# Nanobody variants against a PilT domain protein

A histidine followed by a glycine marks one loop of the binding site on this PilT protein domain protein from Methanomicrobiales. The rest of the site comprises further loop residues and a helical surface mixing acidic and hydrophobic side chains. All structures and binding outcomes here are calculated, and none has been tested experimentally.

Target sequence: MFNTSIITNIEFLGWSGHTETGYRKAVEFMSYSRIFSLNKEISEITIDLRRKYKIKLPDAVIAATAINYDLNLITRNEGDFNNIHGLEIYNPFI

Starting nanobody: DVQLQASGGGSVQAGGSLRLSCVASQNIFNIPNMGWYRQVPGSQRERVALIFNDLTYYAGSVEGRFTISRDNAKNSIYLQMNNLKPEDSAVYYCRAVWGRGYWGQGTQVTVSS

Numbering is sequential along each chain rather than by an antibody scheme. Every swap is in the binder, and each variant is compared with the parent sequence, the best design up to that point.

At the outset, the binder's CDR1 touches target His85 and Gly86, its CDR2 covers the helical surface around target Ile45 and Ile67, and its CDR3 meets target Asp70 and Glu88.

## Y57F + G99R + G101K

With Y57F + G99R + G101K, computed binding goes up. In CDR2, Phe57 gives up the tyrosine's hydrogen bond to target Asp48, but still lies against target Glu44 and Ile45 and now reaches Glu41. In CDR3, the backbone hydrogen bond at position 99 moves from target Glu88 to His85.

Gly101 had no stable contact, whereas Lys101 forms a salt bridge with target Asp70 and hydrogen bonds to Asn72 and the Asp70 backbone, and bonds to Glu88 through its own backbone. A positive charge plausibly suits this acidic patch, although the three contributions cannot be separated. This variant becomes the parent sequence.

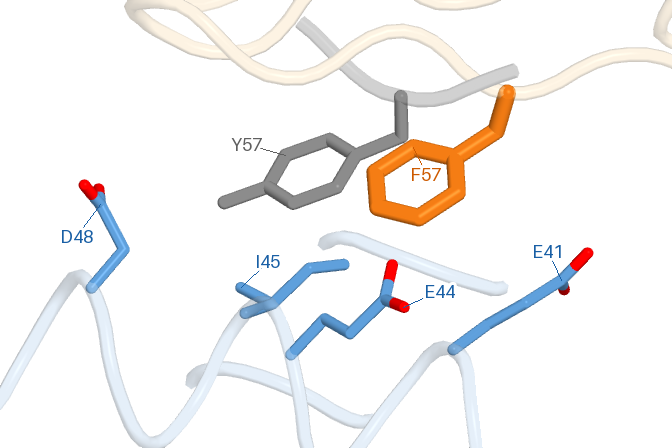
Y57F beside target Glu41, Glu44, Ile45 and Asp48, with the old side chain gray, the new one orange and target residues blue. Each close-up shows one of several predicted models, with close polar atoms joined by dashes; a bond that most other predictions lack is treated as absent in the text.

## V97I + W98R + R100S

V97I + W98R + R100S is predicted to be strongly deleterious, and no reliable binding mode emerges. In the parent's CDR3, Val97 rests on target Gly86 and Leu87, Trp98 lies against His85, and Arg100 only grazes Glu88. The larger isoleucine may crowd the target loop, or arginine may be a poor partner for the histidine. The parent is kept.

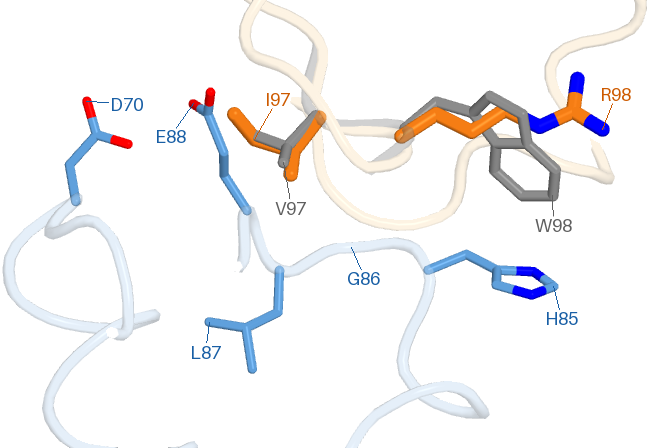
V97I and W98R, modelled on the parent pose, near target His85, Gly86 and Leu87.

## D54Y + Y58W + R99H

Computed binding goes down with D54Y + Y58W + R99H. The two CDR2 positions are peripheral: Tyr54 loses the aspartate's marginal contact with target Lys52, and Trp58 brushes Glu41 as the tyrosine did. His99 lacks the backbone-to-backbone hydrogen bond that Arg99 made with target His85, which may explain the decline. In the framework, Tyr37 loses a hydrogen bond to target Asp70 while Arg47 gains one to Asn68. The swaps are dropped.

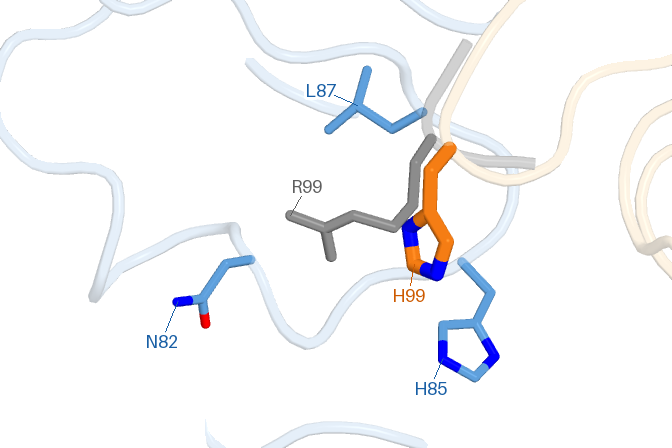
R99H near target Asn82, His85 and Leu87.

## F52Y + K101N

F52Y + K101N lowers computed binding sharply and leaves the pose uncertain. The parent's Phe52, in CDR2, sits on target Ile45, Leu49 and Ile67, a hydrophobic patch where an added hydroxyl may find no partner. Asn101 is shorter than lysine and uncharged, so it cannot preserve the salt bridge to target Asp70. Either swap could be responsible, and neither is kept.

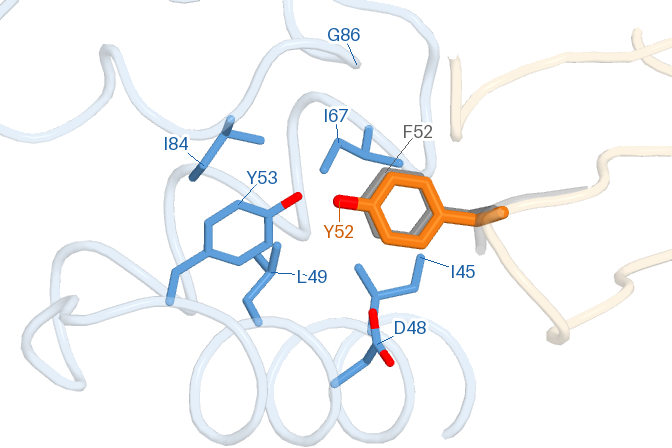
F52Y, modelled on the parent pose, among target Ile45, Leu49 and Ile67.

## N33L + R95H

For N33L + R95H, the prediction is strongly deleterious, with no dependable pose. Asn33 in CDR1 hydrogen-bonds to the backbone of target Gly86, which a leucine side chain cannot do. Arg95 in CDR3 forms a salt bridge with target Asp70, and the shorter, mostly neutral histidine is unlikely to replace it. The parent stands.

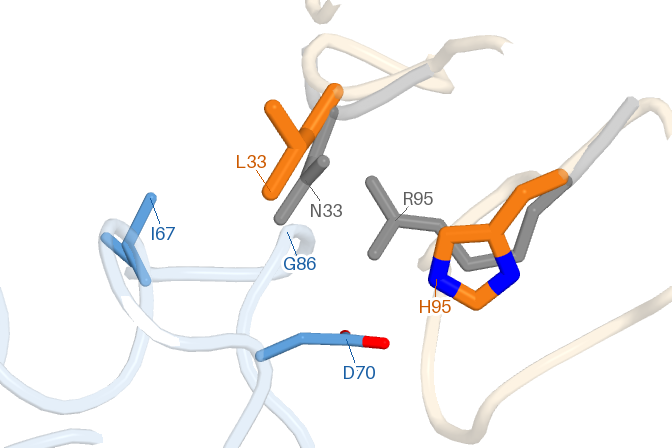
N33L and R95H, modelled on the parent pose, near target Ile67, Asp70 and Gly86.

## N33D + F57H + Y58D

Computed binding falls steeply with N33D + F57H + Y58D, and the binder cannot be placed with confidence. Aspartate keeps the shape of Asn33 but lacks its amide donor, which may be what the target Gly86 backbone needs. His57 offers target Ile45 a more polar ring, and Asp58 puts a negative charge near target Glu41. All three are discarded.

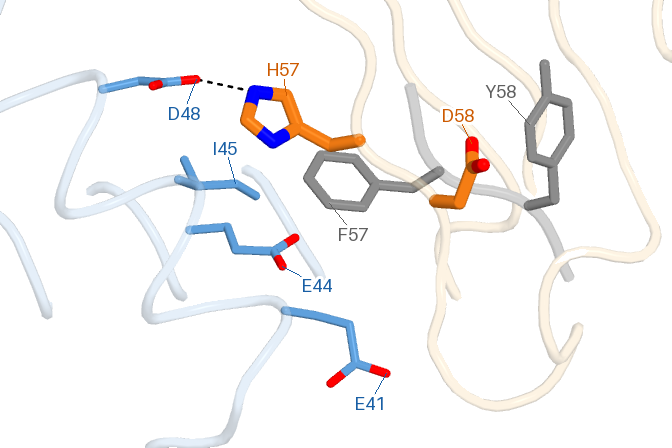
F57H and Y58D near target Glu41, Glu44, Ile45 and Asp48.

## F29S + P32Q

F29S + P32Q is predicted to be beneficial. Both swaps lie in CDR1, where position 29 has no stable contact in either parent or variant. Pro32 simply rested on target Gly86, whereas Gln32 hydrogen-bonds to target Tyr53 and the backbone of His85 and Gly86. An amide can both donate and accept hydrogen bonds, which suits an exposed loop backbone. The contacts point to Gln32, though an indirect effect of Ser29 is possible. The pair enters the parent sequence.

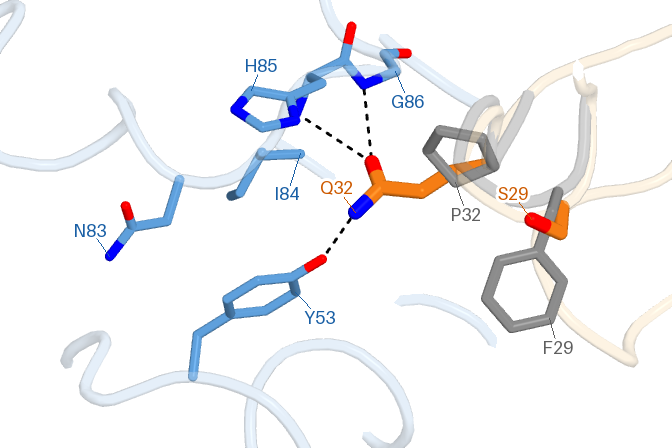
P32Q and F29S, with target Tyr53, Asn83, Ile84, His85 and Gly86.

## N33L + W98L

With N33L + W98L, computed binding drops markedly and no convincing complex forms. Leucine again removes the side chain that bonds to the target Gly86 backbone, and Leu98 takes away the ring lying on target His85. The recurrence of N33L casts suspicion on it without isolating it. The parent is unchanged.

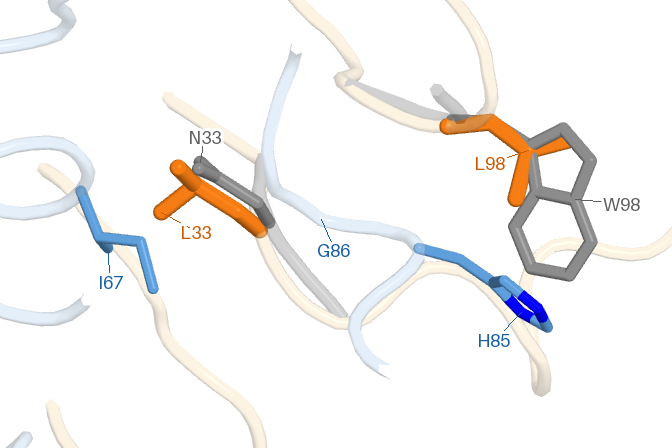
N33L and W98L, modelled on the parent pose, near target Ile67, His85 and Gly86.

## R95Y + K101R

R95Y + K101R is strongly deleterious in the prediction, and the binder adopts a different pose. Both parent residues formed salt bridges with target Asp70. Tyr95 now has no lasting contact, and Arg101, although still positive, hydrogen-bonds to the backbone of target Asn68 instead. The paired charges may have helped orient the binder. The variant is set aside.

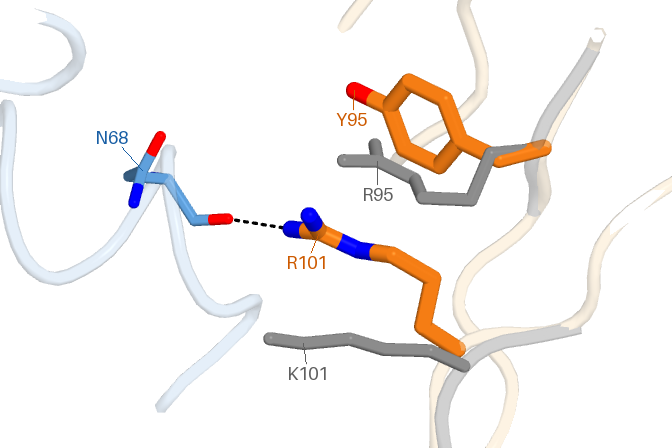
K101R and R95Y near target Asn68, with the parent superimposed on the variant pose.

## N33M + N53Y

Computed binding goes down substantially for N33M + N53Y, which yields no trustworthy pose. Methionine cannot reproduce the amide hydrogen bond from Asn33 to the target Gly86 backbone. In CDR2, Asn53 bonds to target Asp48, and a tyrosine may be too bulky to do so from the same position. Neither swap is retained.

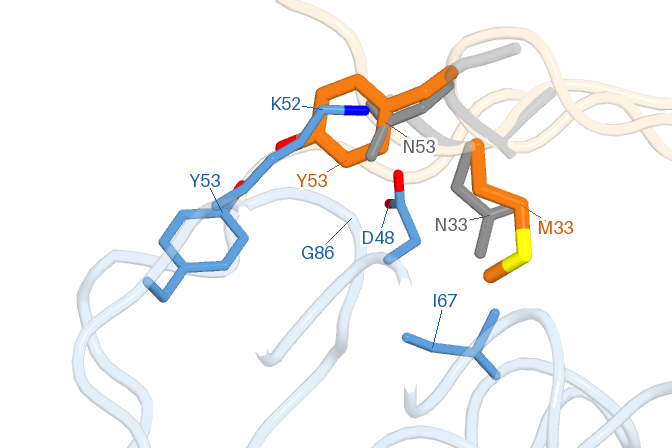
N33M and N53Y, modelled on the parent pose, near target Asp48, Tyr53 and Gly86.

## N53Y + R99P + K101Y

The prediction for N53Y + R99P + K101Y is a large loss of binding, with the pose unresolved. Besides replacing the binder's link to target Asp48, this variant removes Arg99, which in the current parent lies on target His85 and bonds to it and to the Asn82 backbone. Proline has no backbone NH and restricts the loop, while Tyr101 lacks the charge that paired with target Asp70. The parent remains in place.

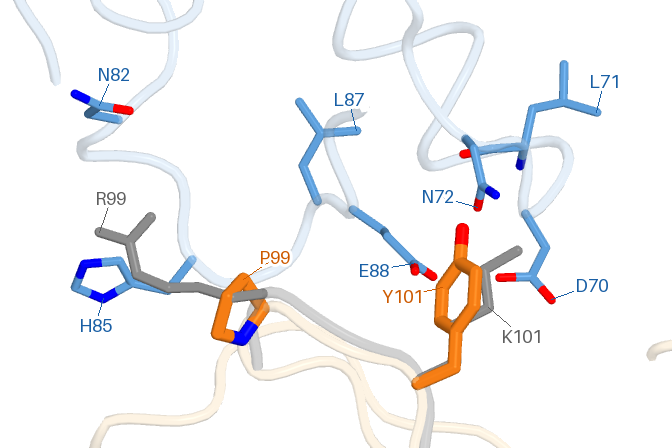
R99P and K101Y, modelled on the parent pose, near target Asp70, Asn72, Asn82 and His85.

## Q32Y + N53Q

Q32Y + N53Q reduces computed binding greatly and gives no well-defined complex. A rigid tyrosine is unlikely to reproduce the hydrogen bonds from Gln32 to target Tyr53, His85 and Gly86. Gln53 keeps an amide, but its extra carbon may misalign it with target Asp48. Both swaps are left behind.

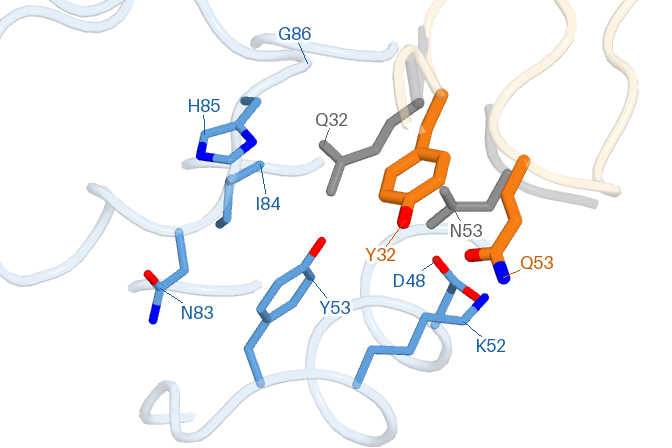
Q32Y and N53Q, modelled on the parent pose, near target Asp48, Tyr53, His85 and Gly86.

## W98D + R100H

Computed binding goes up with W98D + R100H. Where Trp98 lay against target His85, Asp98 forms a hydrogen bond with it, a natural pairing of carboxylate and imidazole. His100 skims target Glu88 much as the arginine did. Elsewhere in the binder, Arg47 gains a hydrogen bond to the target Ile67 backbone and Lys101 loses its bond to the Asp70 backbone. Asp98 is the likelier source of the gain, though it is not tested alone. This becomes the parent sequence.

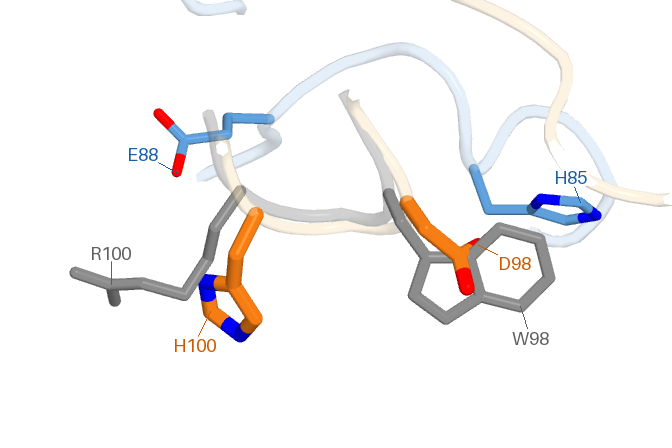
W98D and R100H beside target His85 and Glu88.

## F52L + D98G

F52L + D98G is predicted to be highly deleterious, and its placement is unreliable. Leucine is hydrophobic but may cover target Ile45, Leu49 and Ile67 less fully than the ring of Phe52. Gly98 has no side chain to bond with target His85 and may loosen CDR3. The parent is retained.

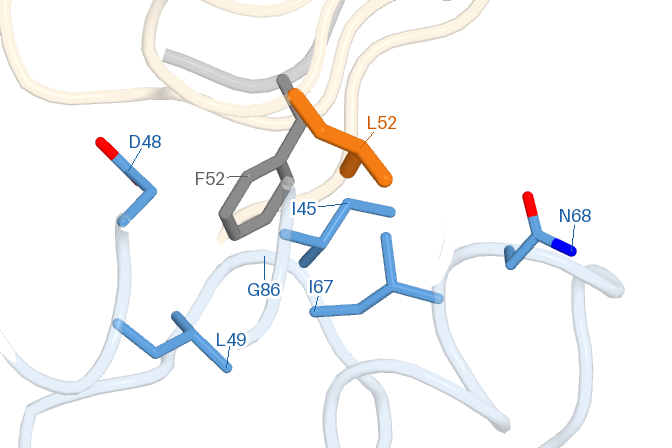
F52L, modelled on the parent pose, near target Ile45, Leu49 and Ile67.

## R99G + K101G

R99G + K101G restores two starting glycines, and computed binding goes down sharply. The backbone hydrogen bonds to target His85 and Glu88 survive. Gone are the bonds from Arg99 to the target Asn82 backbone and from Lys101 to Asn72, along with their packing against His85 and Glu88. Binder Arg95 gains contacts with target Asp70 and Glu88, but these do not compensate. At least one of the two long side chains appears to matter, and both stay.

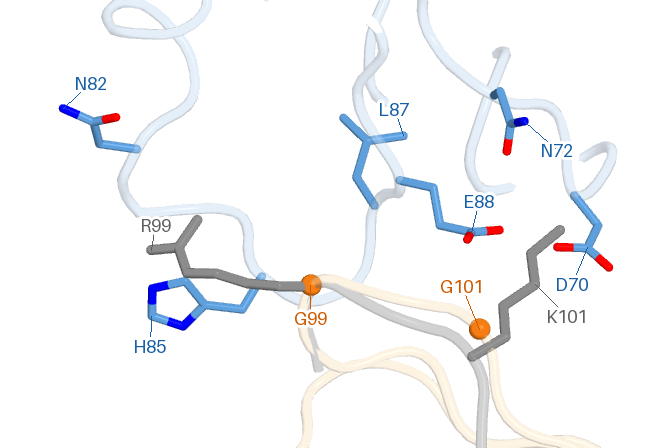
R99G and K101G near target Asn72, Asn82, His85 and Glu88.

## Q32R + F57M + D98E

A large fall in computed binding follows Q32R + F57M + D98E, together with a change of pose. Arg32 leaves the target His85 loop and Tyr53 for a salt bridge with Asp70. Met57 touches target Ile45, Asp48 and Ile67, losing the phenylalanine's contacts with Glu41 and Glu44, and Glu98 does not keep the bond to His85. A new salt bridge seems a poor exchange for the earlier network, and the variant is not adopted.

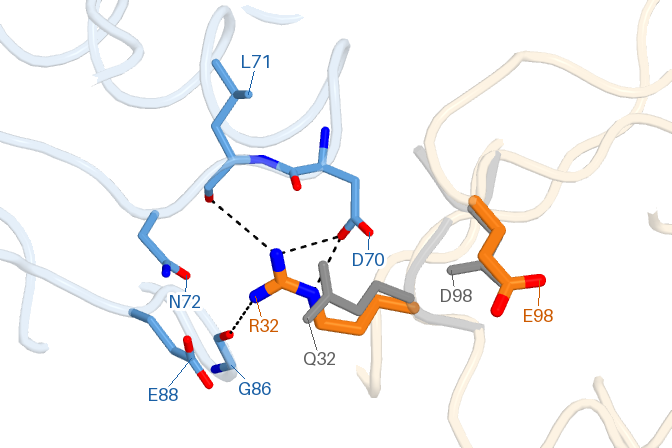
Q32R and D98E with target Asp70, Leu71 and Gly86, the parent superimposed on the variant pose.

## F52L + K101R

For F52L + K101R, computed binding is much lower and no credible pose is found. Leu52 again reduces the surface offered to the target's hydrophobic patch. Arginine preserves the charge of Lys101, but its broader tip may not fit between target Asn72 and Glu88. Each swap has appeared in another unfavorable variant, yet neither alone. The parent holds.

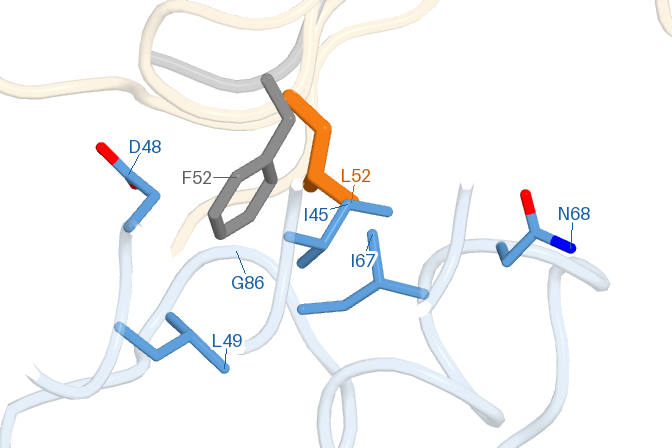
F52L, modelled on the parent pose, with target Ile45, Leu49, Ile67 and Asn68.

## Q32P + V97K + K101S

Q32P + V97K + K101S is predicted to be strongly deleterious. Pro32 touches target His85 but makes none of the glutamine's hydrogen bonds. Lys97 trades the valine's contact with target Gly86 and Leu87 for a salt bridge to Asp70 and packing on Glu88, while Ser101 loses the bond to Asn72 and hardly reaches Glu88. Binder Arg99 also loses its packing and backbone bond with target His85, and binder Asn53 its bond to target Tyr53. The added salt bridge apparently cannot offset these losses, so the parent is kept.

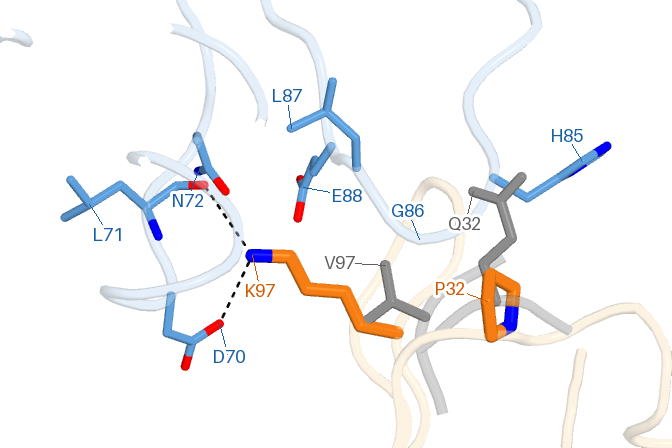
Q32P and V97K near target Asp70, His85, Gly86 and Glu88.

## Final design

The best design carries F29S + P32Q + Y57F + W98D + G99R + R100H + G101K. Its computed binding is far better than that of the starting nanobody, and its interface is predicted with confidence.

Final sequence: DVQLQASGGGSVQAGGSLRLSCVASQNISNIQNMGWYRQVPGSQRERVALIFNDLTFYAGSVEGRFTISRDNAKNSIYLQMNNLKPEDSAVYYCRAVDRHKYWGQGTQVTVSS

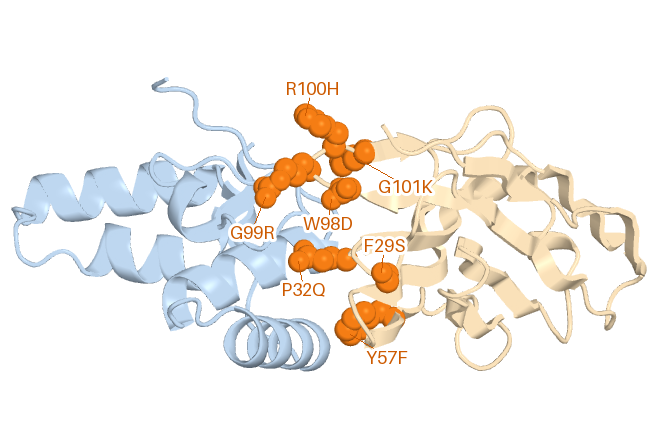
The whole final complex, with the target pale blue, the binder pale orange and side chains that differ from the start as orange spheres.

## What the predictions favor

Around target His85 and Gly86, the predictions favor polar side chains that engage the loop backbone and the histidine itself: binder Gln32, Asn33, Asp98 and Arg99, with the compact Val97 against target Gly86 and Leu87. The helical surface around target Ile45 suits nonpolar coverage from binder Phe52, Leu55 and Phe57, edged by Asn53 bonding to target Asp48 and Tyr53.

On the acidic side, the favored arrangement has binder Arg95 and Tyr37 engaging target Asp70, and Lys101 reaching target Asn72 and Glu88. Framework Arg47 holds the backbone of target Ile67 and Asn68. Binder positions 29 and 100 make little contact and accept replacement.

The predictions argue against replacing the binder's amides at 32, 33 and 53, altering Phe52 or Arg95, or stripping the long side chains from 99 and 101. Even conservative swaps appear in much weaker predicted complexes, and new salt bridges to target Asp70 do not rescue variants that lose contacts with the His85 loop. Because every variant combines swaps, these preferences for individual positions remain inferences.